The target is a putative restriction endonuclease, or possibly one domain of it, from the thioautotrophic gill symbiont of Bathymodiolus azoricus. Its binding site is a largely hydrophobic surface of strands, flanked by helices and loops.

Target sequence: MSTAQGNMADIVCDYGDFGLTVEVTMQGGQRQYETEGEPVTRHLAKVKRETDKPAYCFFIAPNINEACIAYFYGLHKINISYYGGKSTIVPLPLSIFLKNG

The starting design is a helical minibinder of 64 residues: QEAAFFVIAAAAASGGSPVSSFLSLVSKIKSSKEKLSEEEKRELRRILEGDVVEEIFKFVFDSQ

Folding the sequences together gives this model.
């Protein structure tokens, strides 16, 4: 199975007691939410299911559309059994990595 | 955007270490090819499960 088919996150980190997915996109504007929101969430849920551990996600893009911020914030607050409970997907503008790294 | 990030990071460092610690850990993930010490992993998980995540959302929303 290939990650190029979109059924896995760009990067999956195994930190022993928990997992971390990292999703990177150059998408902006309204299409960011429409094309990335649900797939990013589904990829995180897959890691939680497959490892039976808590997991979290970093969503990295040049800018983070406010619809994405609102969507991910809602998922952080609300248990959704389909996604294994609450989903923590932290929006990170790309400049954080360039500035701090 | 970068100037706003510095101002908020500096304010967080002087008024609240969890946001500053988080940004340092994110930077380490990038630079160390995702390797963290056991203490850093515990701190990362603590931050991601805690109230600091809401501050991170607010920071990102306000910085754009």
């Amino acid at each position: 199975m290939s990650t190029a088919q979109g059924n896995m996150a760009d990067i999956v980190c195994d930190y022993g007691d928990f997992g971390l997915t990292v999703e990177v996109t150059m998408q902006g504007g309204q299409r960011q939410y429409e094309t990335e929101g649900e797939p990013v969430t589904r990829h995180l849920a897959k890691v939680k299911r497959e490892t039976d551990k808590p997991a979290y996600c970093f969503f990295i893009a040049p800018n983070i559309n406010e619809a994405c911020i609102a969507y991910f914030y809602g998922l952080h607050k609300i248990n959704i059994s389909y996604y294994g409970g609450k989903s923590t997907i932290v929006p990170l503008p790309l400049s954080i990595f360039l500035k701090n790294g | 955007q970068e100037a706003a990030f510095f101002v908020i990071a500096a304010a967080a460092a002087s008024g609240g270490s969890p946001v500053s610690s988080f940004l340092s850990l994110v930077s380490k993930i990038k630079s160390s090819k995702e390797k963290l010490s056991e203490e850093e992993k515990r701190e990362l998980r603590r931050i991601l499960e805690g109230d600091v995540v809401e501050e991170i959302f607010k920071f990102v929303f306000d910085s754009q």

The binder's helix 2 lies against target F58, L92 and F97, helix 3 against target Y15, F18 and Y56, and helix 4 against target F72, Y73 and P91. Each trial mutates the template, the best binder so far, and is compared with it. All structures and outcomes are computed rather than measured, and real binding may differ.

## Trial 1: V26→A

V26, in helix 2, touches target F58, L92 and F97. Shortening it leaves predicted affinity about the same, and the template stays. Alanine keeps only target F58, so the other contacts seem dispensable in this setting.

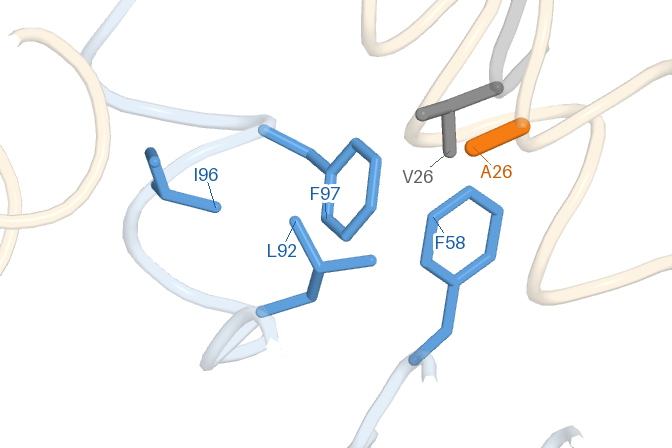
V26→A near target F58, L92 and F97, with the old side chain gray, the new one orange and target residues blue. Throughout, dashed lines are the polar contacts of just the one model drawn; the text counts only contacts that most of the models share.

## Trial 2: V26→Y + L48→I

The same valine changes along with L48, which rests against target Y56 from helix 3. The result is a poorer predicted binder that the model cannot place reliably. Tyrosine may crowd the interface, or branched isoleucine may fit badly; the two cannot be separated.

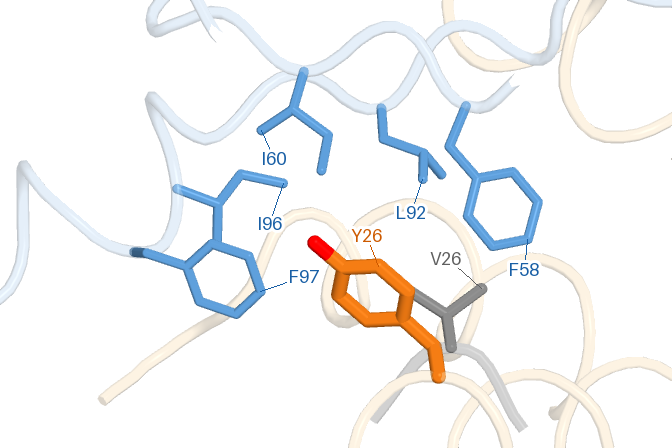
V26→Y near target F58, L92 and F97.

## Trial 3: V26→A + I29→V

Alanine at 26 is now paired with a shorter residue at 29, where isoleucine contacts target F58. Computed binding goes up, and both mutations enter the template. V29 meets target L20 and F58, while S27 and K30 reach target F97 and I60, respectively. Since V26→A alone was neutral, I29→V probably supplies the gain, perhaps by letting helix 2 settle differently.

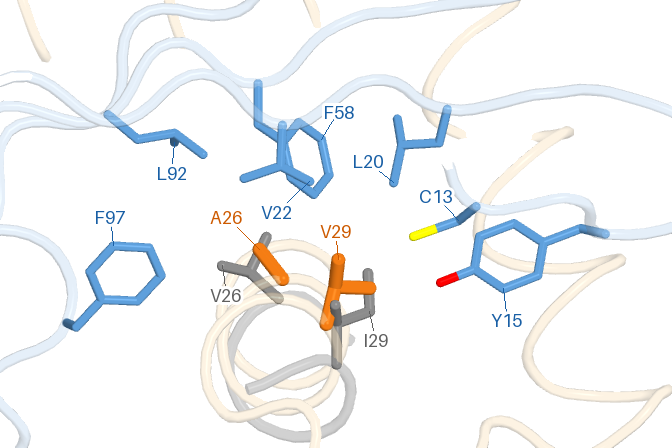
V26→A + I29→V near target L20, F58 and F97.

## Trial 4: F57→E

F57, in helix 4, sits among target F72, Y73, H76 and P91. With glutamate there, predicted affinity decreases. Only the contacts with target Y73 and P91 survive, and a charged carboxylate probably suits this aromatic patch less well than a ring.

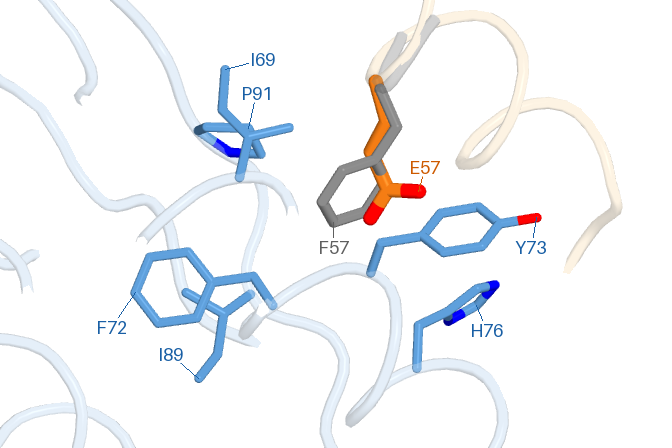
F57→E near target F72, Y73, H76 and P91.

## Trial 5: K41→F + E49→S

In helix 3, K41 lies against target Y15, and E49 both touches and hydrogen-bonds to target Y56. The variant is far less likely to bind, by the model, and its placement is uncertain. Serine may be too short to keep the hydrogen bond, or phenylalanine may fit poorly.

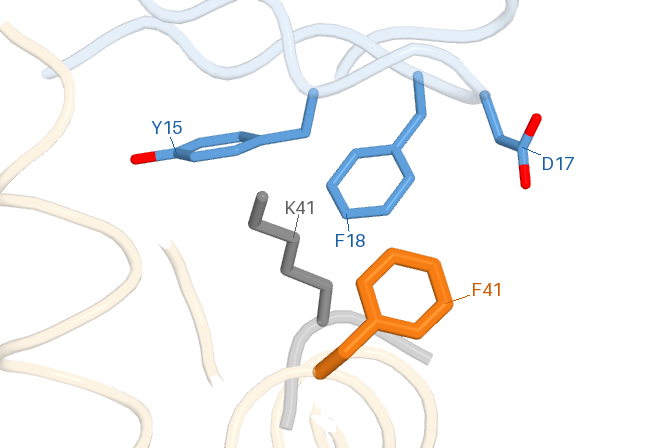
K41→F near target Y15, D17 and F18.

## Trial 6: F22→N + R45→N

F22, in helix 2, covers target F58, V90 and L92, while R45, in helix 3, meets target F18. Computed binding goes down sharply. N45 still reaches target F18, but N22 makes no lasting contact and the binder moves. Losing a ring from a hydrophobic patch is a plausible cause, though neither mutation is tested alone.

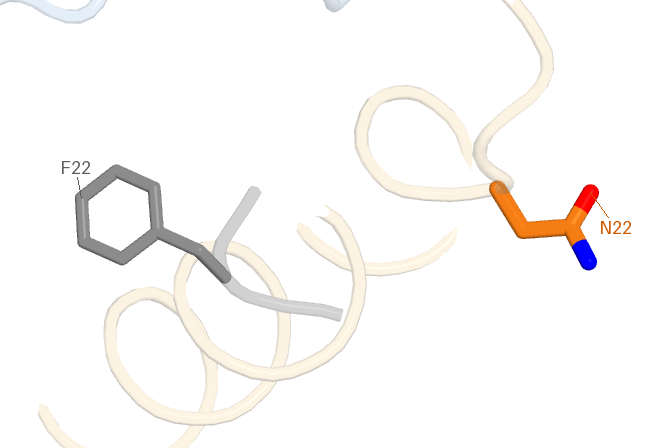
F22→N, with the template superimposed on the variant and no target residue near enough to be drawn.

## Trial 7: L44→S + R45→L

These neighbors in helix 3 both touch target F18. Replacing them gives a much poorer predicted binder. L45 contacts target F18 and Y56, but S44 only grazes that F18, and the binder is displaced. Small, polar serine may leave the ring uncovered, although the lost arginine could also matter.

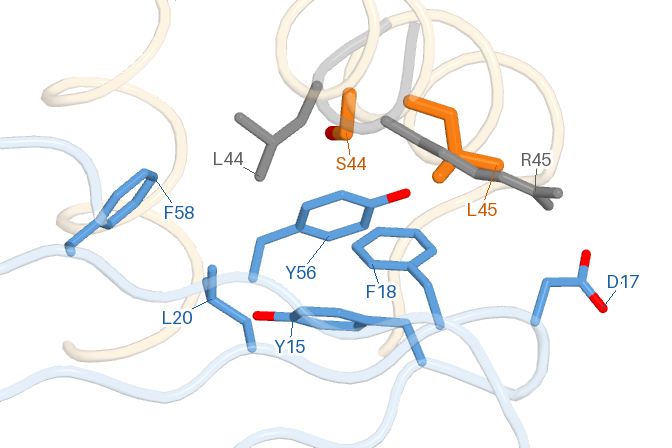
L44→S + R45→L near target F18 and Y56.

## Trial 8: L44→I + V53→D

L44 adjoins target F18, and V53, in helix 4, rests against target H76 and T88. Predicted affinity decreases greatly, and the model finds no dependable arrangement. Burying an aspartate could be costly, as could the altered branching at 44.

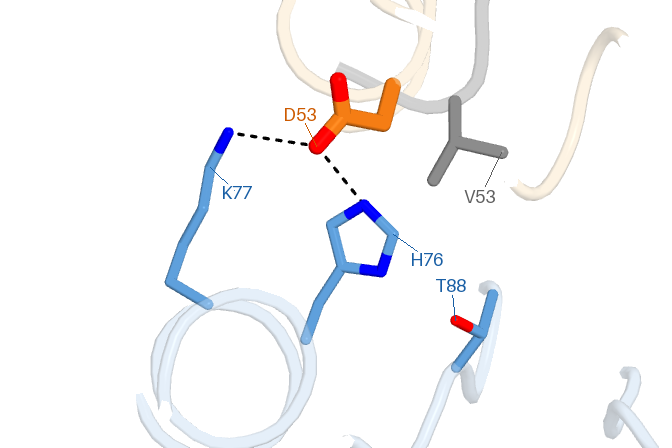
V53→D near target H76, K77 and T88.

## Trial 9: K41→W

K41, beside target Y15, is now mutated alone. This design is less likely to bind, by the model. Tryptophan reaches target C13, Y15, F18 and L20, but L44 trades target F18 for F58, and Q64 loses its hydrogen bond to the backbone of target I64. The ring may gain its contacts at the expense of others.

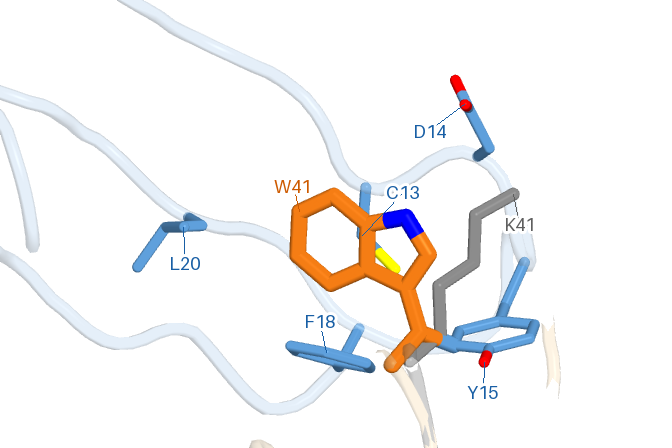
K41→W near target C13, Y15, F18 and L20.

## Trial 10: S27→A + V29→W

In helix 2, S27 touches target F97, and V29 touches target L20 and F58. Predicted affinity increases, and the variant becomes the template. A27 makes only marginal contact, whereas W29 spans target L20, V22, F58, I60 and F97 and hydrogen-bonds to target Y15. Indole offers both a broad nonpolar face and a hydrogen-bond donor, which may explain the gain, though this trial cannot apportion it.

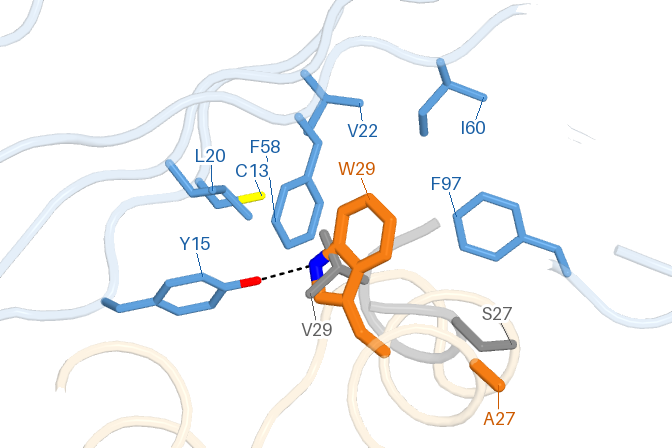
S27→A + V29→W near target Y15, L20, V22 and F58.

## Trial 11: K30→M + L36→A

K30 lies against target F97, and L36, in the loop after helix 2, against target Y15. The pair yields a far poorer predicted binder. M30 turns to target V22 and F58, A36 loses steady contact, and the binder repositions, breaking the hydrogen bond from W29. Either mutation might unsettle the packing around the tryptophan.

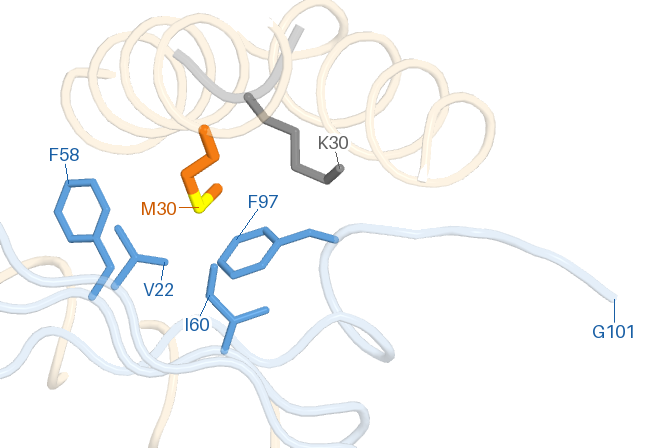
K30→M near target V22, F58 and F97.

## Trial 12: F59→R

F59, in helix 4, only brushes target I96. Computed binding goes down steeply. Arginine likewise skims that residue, yet the binder moves and E54 loses its packing against target K77. The local contacts do not explain this; F59 may support the binder's own fold.

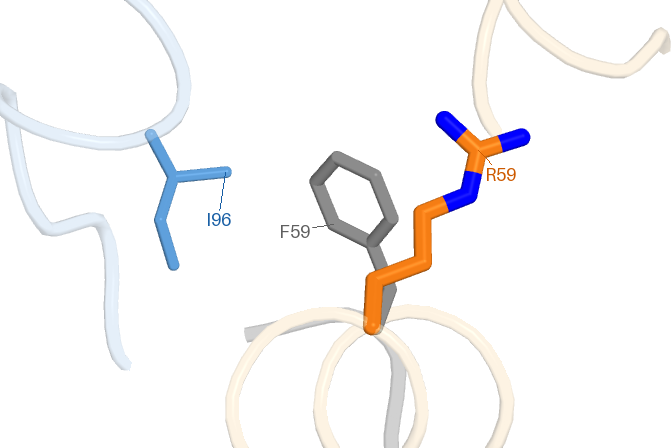
F59→R near target I96.

## Trial 13: L36→W

The loop leucine beside target Y15 is enlarged. Predicted affinity decreases. W36 adds target L20 and F58, both already touched by W29, which loses target I60. The two rings may be competing for space.

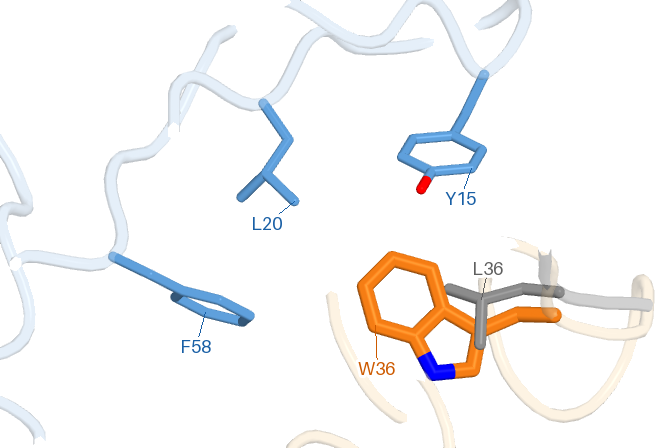
L36→W near target Y15, L20 and F58.

## Trial 14: F5→Y

F5, in helix 1, makes glancing contact with target S95. Computed binding is essentially unchanged, and the template is kept. Tyrosine just reaches target L98, and its hydroxyl probably matters little at this margin.

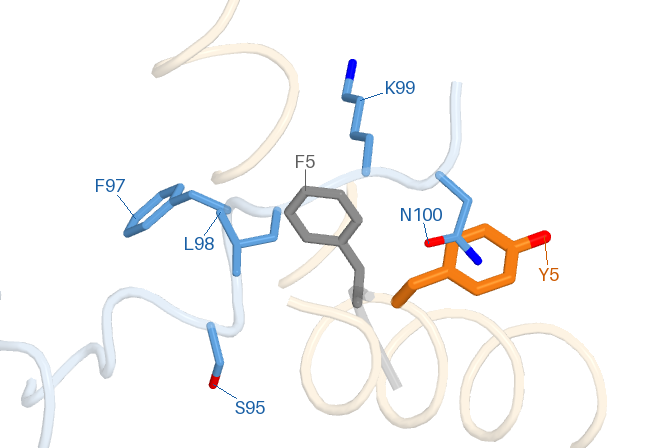
F5→Y near target S95 and L98.

## Trial 15: A26→V

A26 now scarcely reaches target F97. With valine restored, the design is more likely to bind, by the model, and becomes the template. V26 contacts target F58 and F97. The opposite change was neutral beside I29, so the value of this extra bulk seems to depend on its neighbors, probably W29.

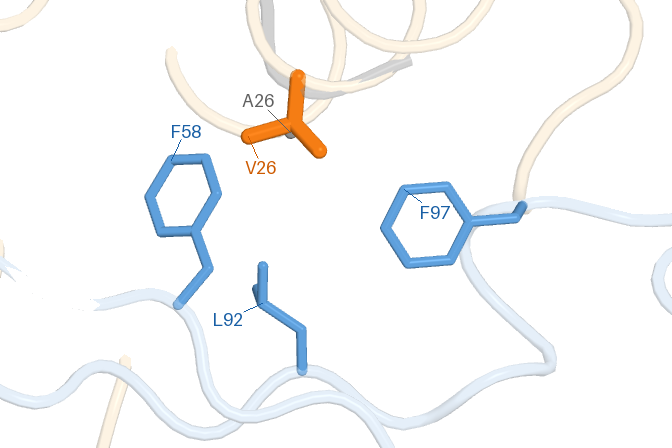
A26→V near target F58, L92 and F97.

## Trial 16: E49→W + Q64→L

E49 hydrogen-bonds to target Y56, and the terminal Q64 touches target N63 and I64, bonding to the latter's backbone. Predicted affinity decreases markedly. W49 meets target P54 and Y56, L64 meets target E66 and I69, and the binder shifts. Both hydrogen bonds disappear, and nonpolar contact apparently fails to compensate, though each mutation's share is unknown.

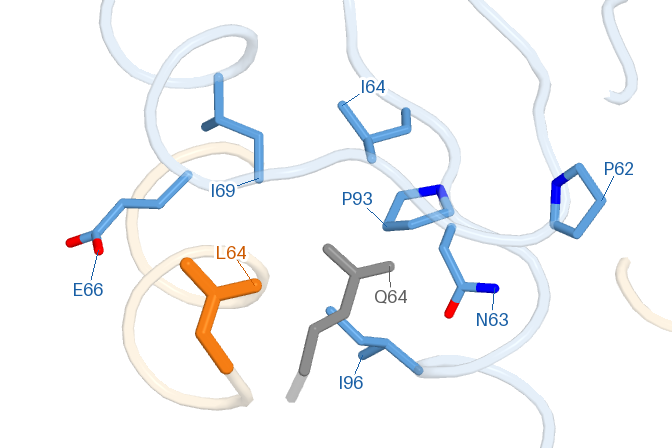
Q64→L near target N63, I64, E66 and I69.

## Trial 17: W29→V

W29 contacts target L20, V22 and F58 and hydrogen-bonds to target Y15. Returning to valine makes a much poorer predicted binder. V29 keeps target L20 and F58 but loses V22 and the hydrogen bond, and the binder slides. This single mutation suggests that tryptophan anchors the present template and drove the gain in trial 10.

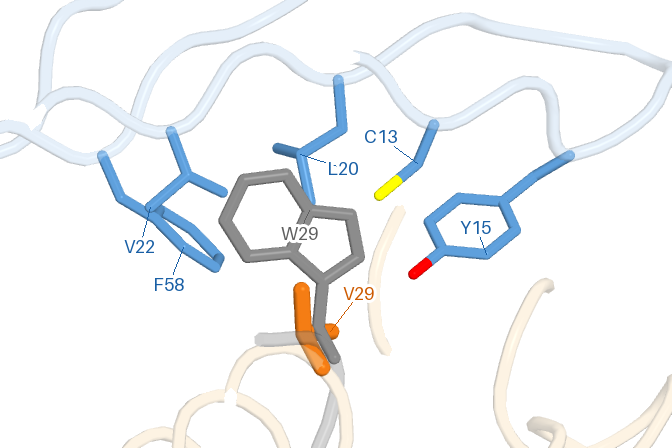
W29→V near target Y15, L20, V22 and F58, with the template superimposed on the variant.

## Trial 18: S20→I + W29→V

The same replacement of W29 is combined with a mutation at S20, a helix 2 residue without lasting target contact. Computed binding again goes far down. I20 also stays clear of the target, V29 touches only target L20 and F58, and the binder moves. Losing tryptophan is probably explanation enough.

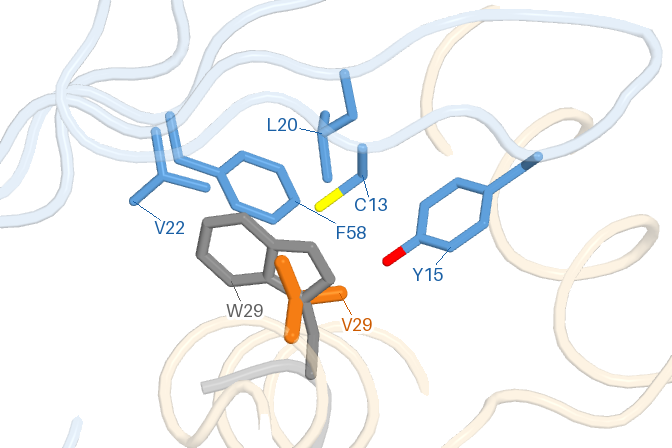
W29→V near target Y15, L20, V22 and F58, with the template overlaid on the variant.

## What the target wants from a binder

The best design is the template from trial 15: QEAAFFVIAAAAASGGSPVSSFLSLVAKWKSSKEKLSEEEKRELRRILEGDVVEEIFKFVFDSQ

It differs from the start only by S27→A + I29→W, yet it is a far better predicted binder, with a confidently modelled interface.

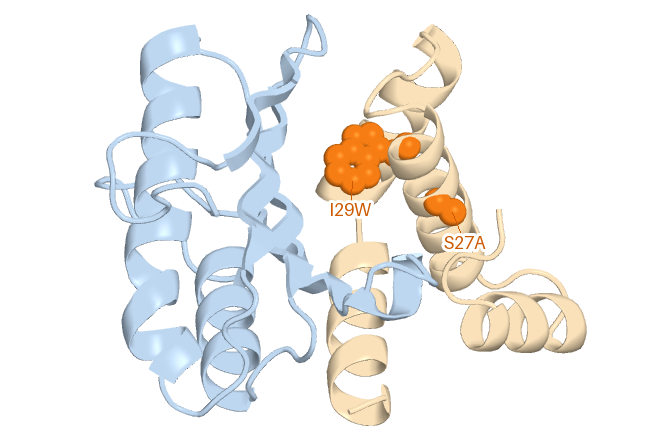
The final complex, with the target pale blue, the binder pale orange and side chains that differ from the start as orange spheres.

The predictions favor tryptophan at binder position 29, covering target L20, V22 and F58 and hydrogen-bonding to target Y15. Beside it, they prefer valine to alanine at 26, against target F58 and F97. They also favor phenylalanine over glutamate at 57, by target F72, Y73 and P91.

Evidence from paired mutations is less specific. It supports keeping the binder's hydrophobic F22, L36, L44, L48 and V53, the long side chains of K30 and R45, and the hydrogen bonds from E49 to target Y56 and from Q64 to the backbone of target I64.

The model disfavors tryptophan at 36 or 41, despite the added contacts, and arginine at 59, despite that position's slight contact with the target. Overall, it favors filling the hydrophobic surface around target F58 from helix 2, without crowding nearby side chains or putting polar groups into the nonpolar patches.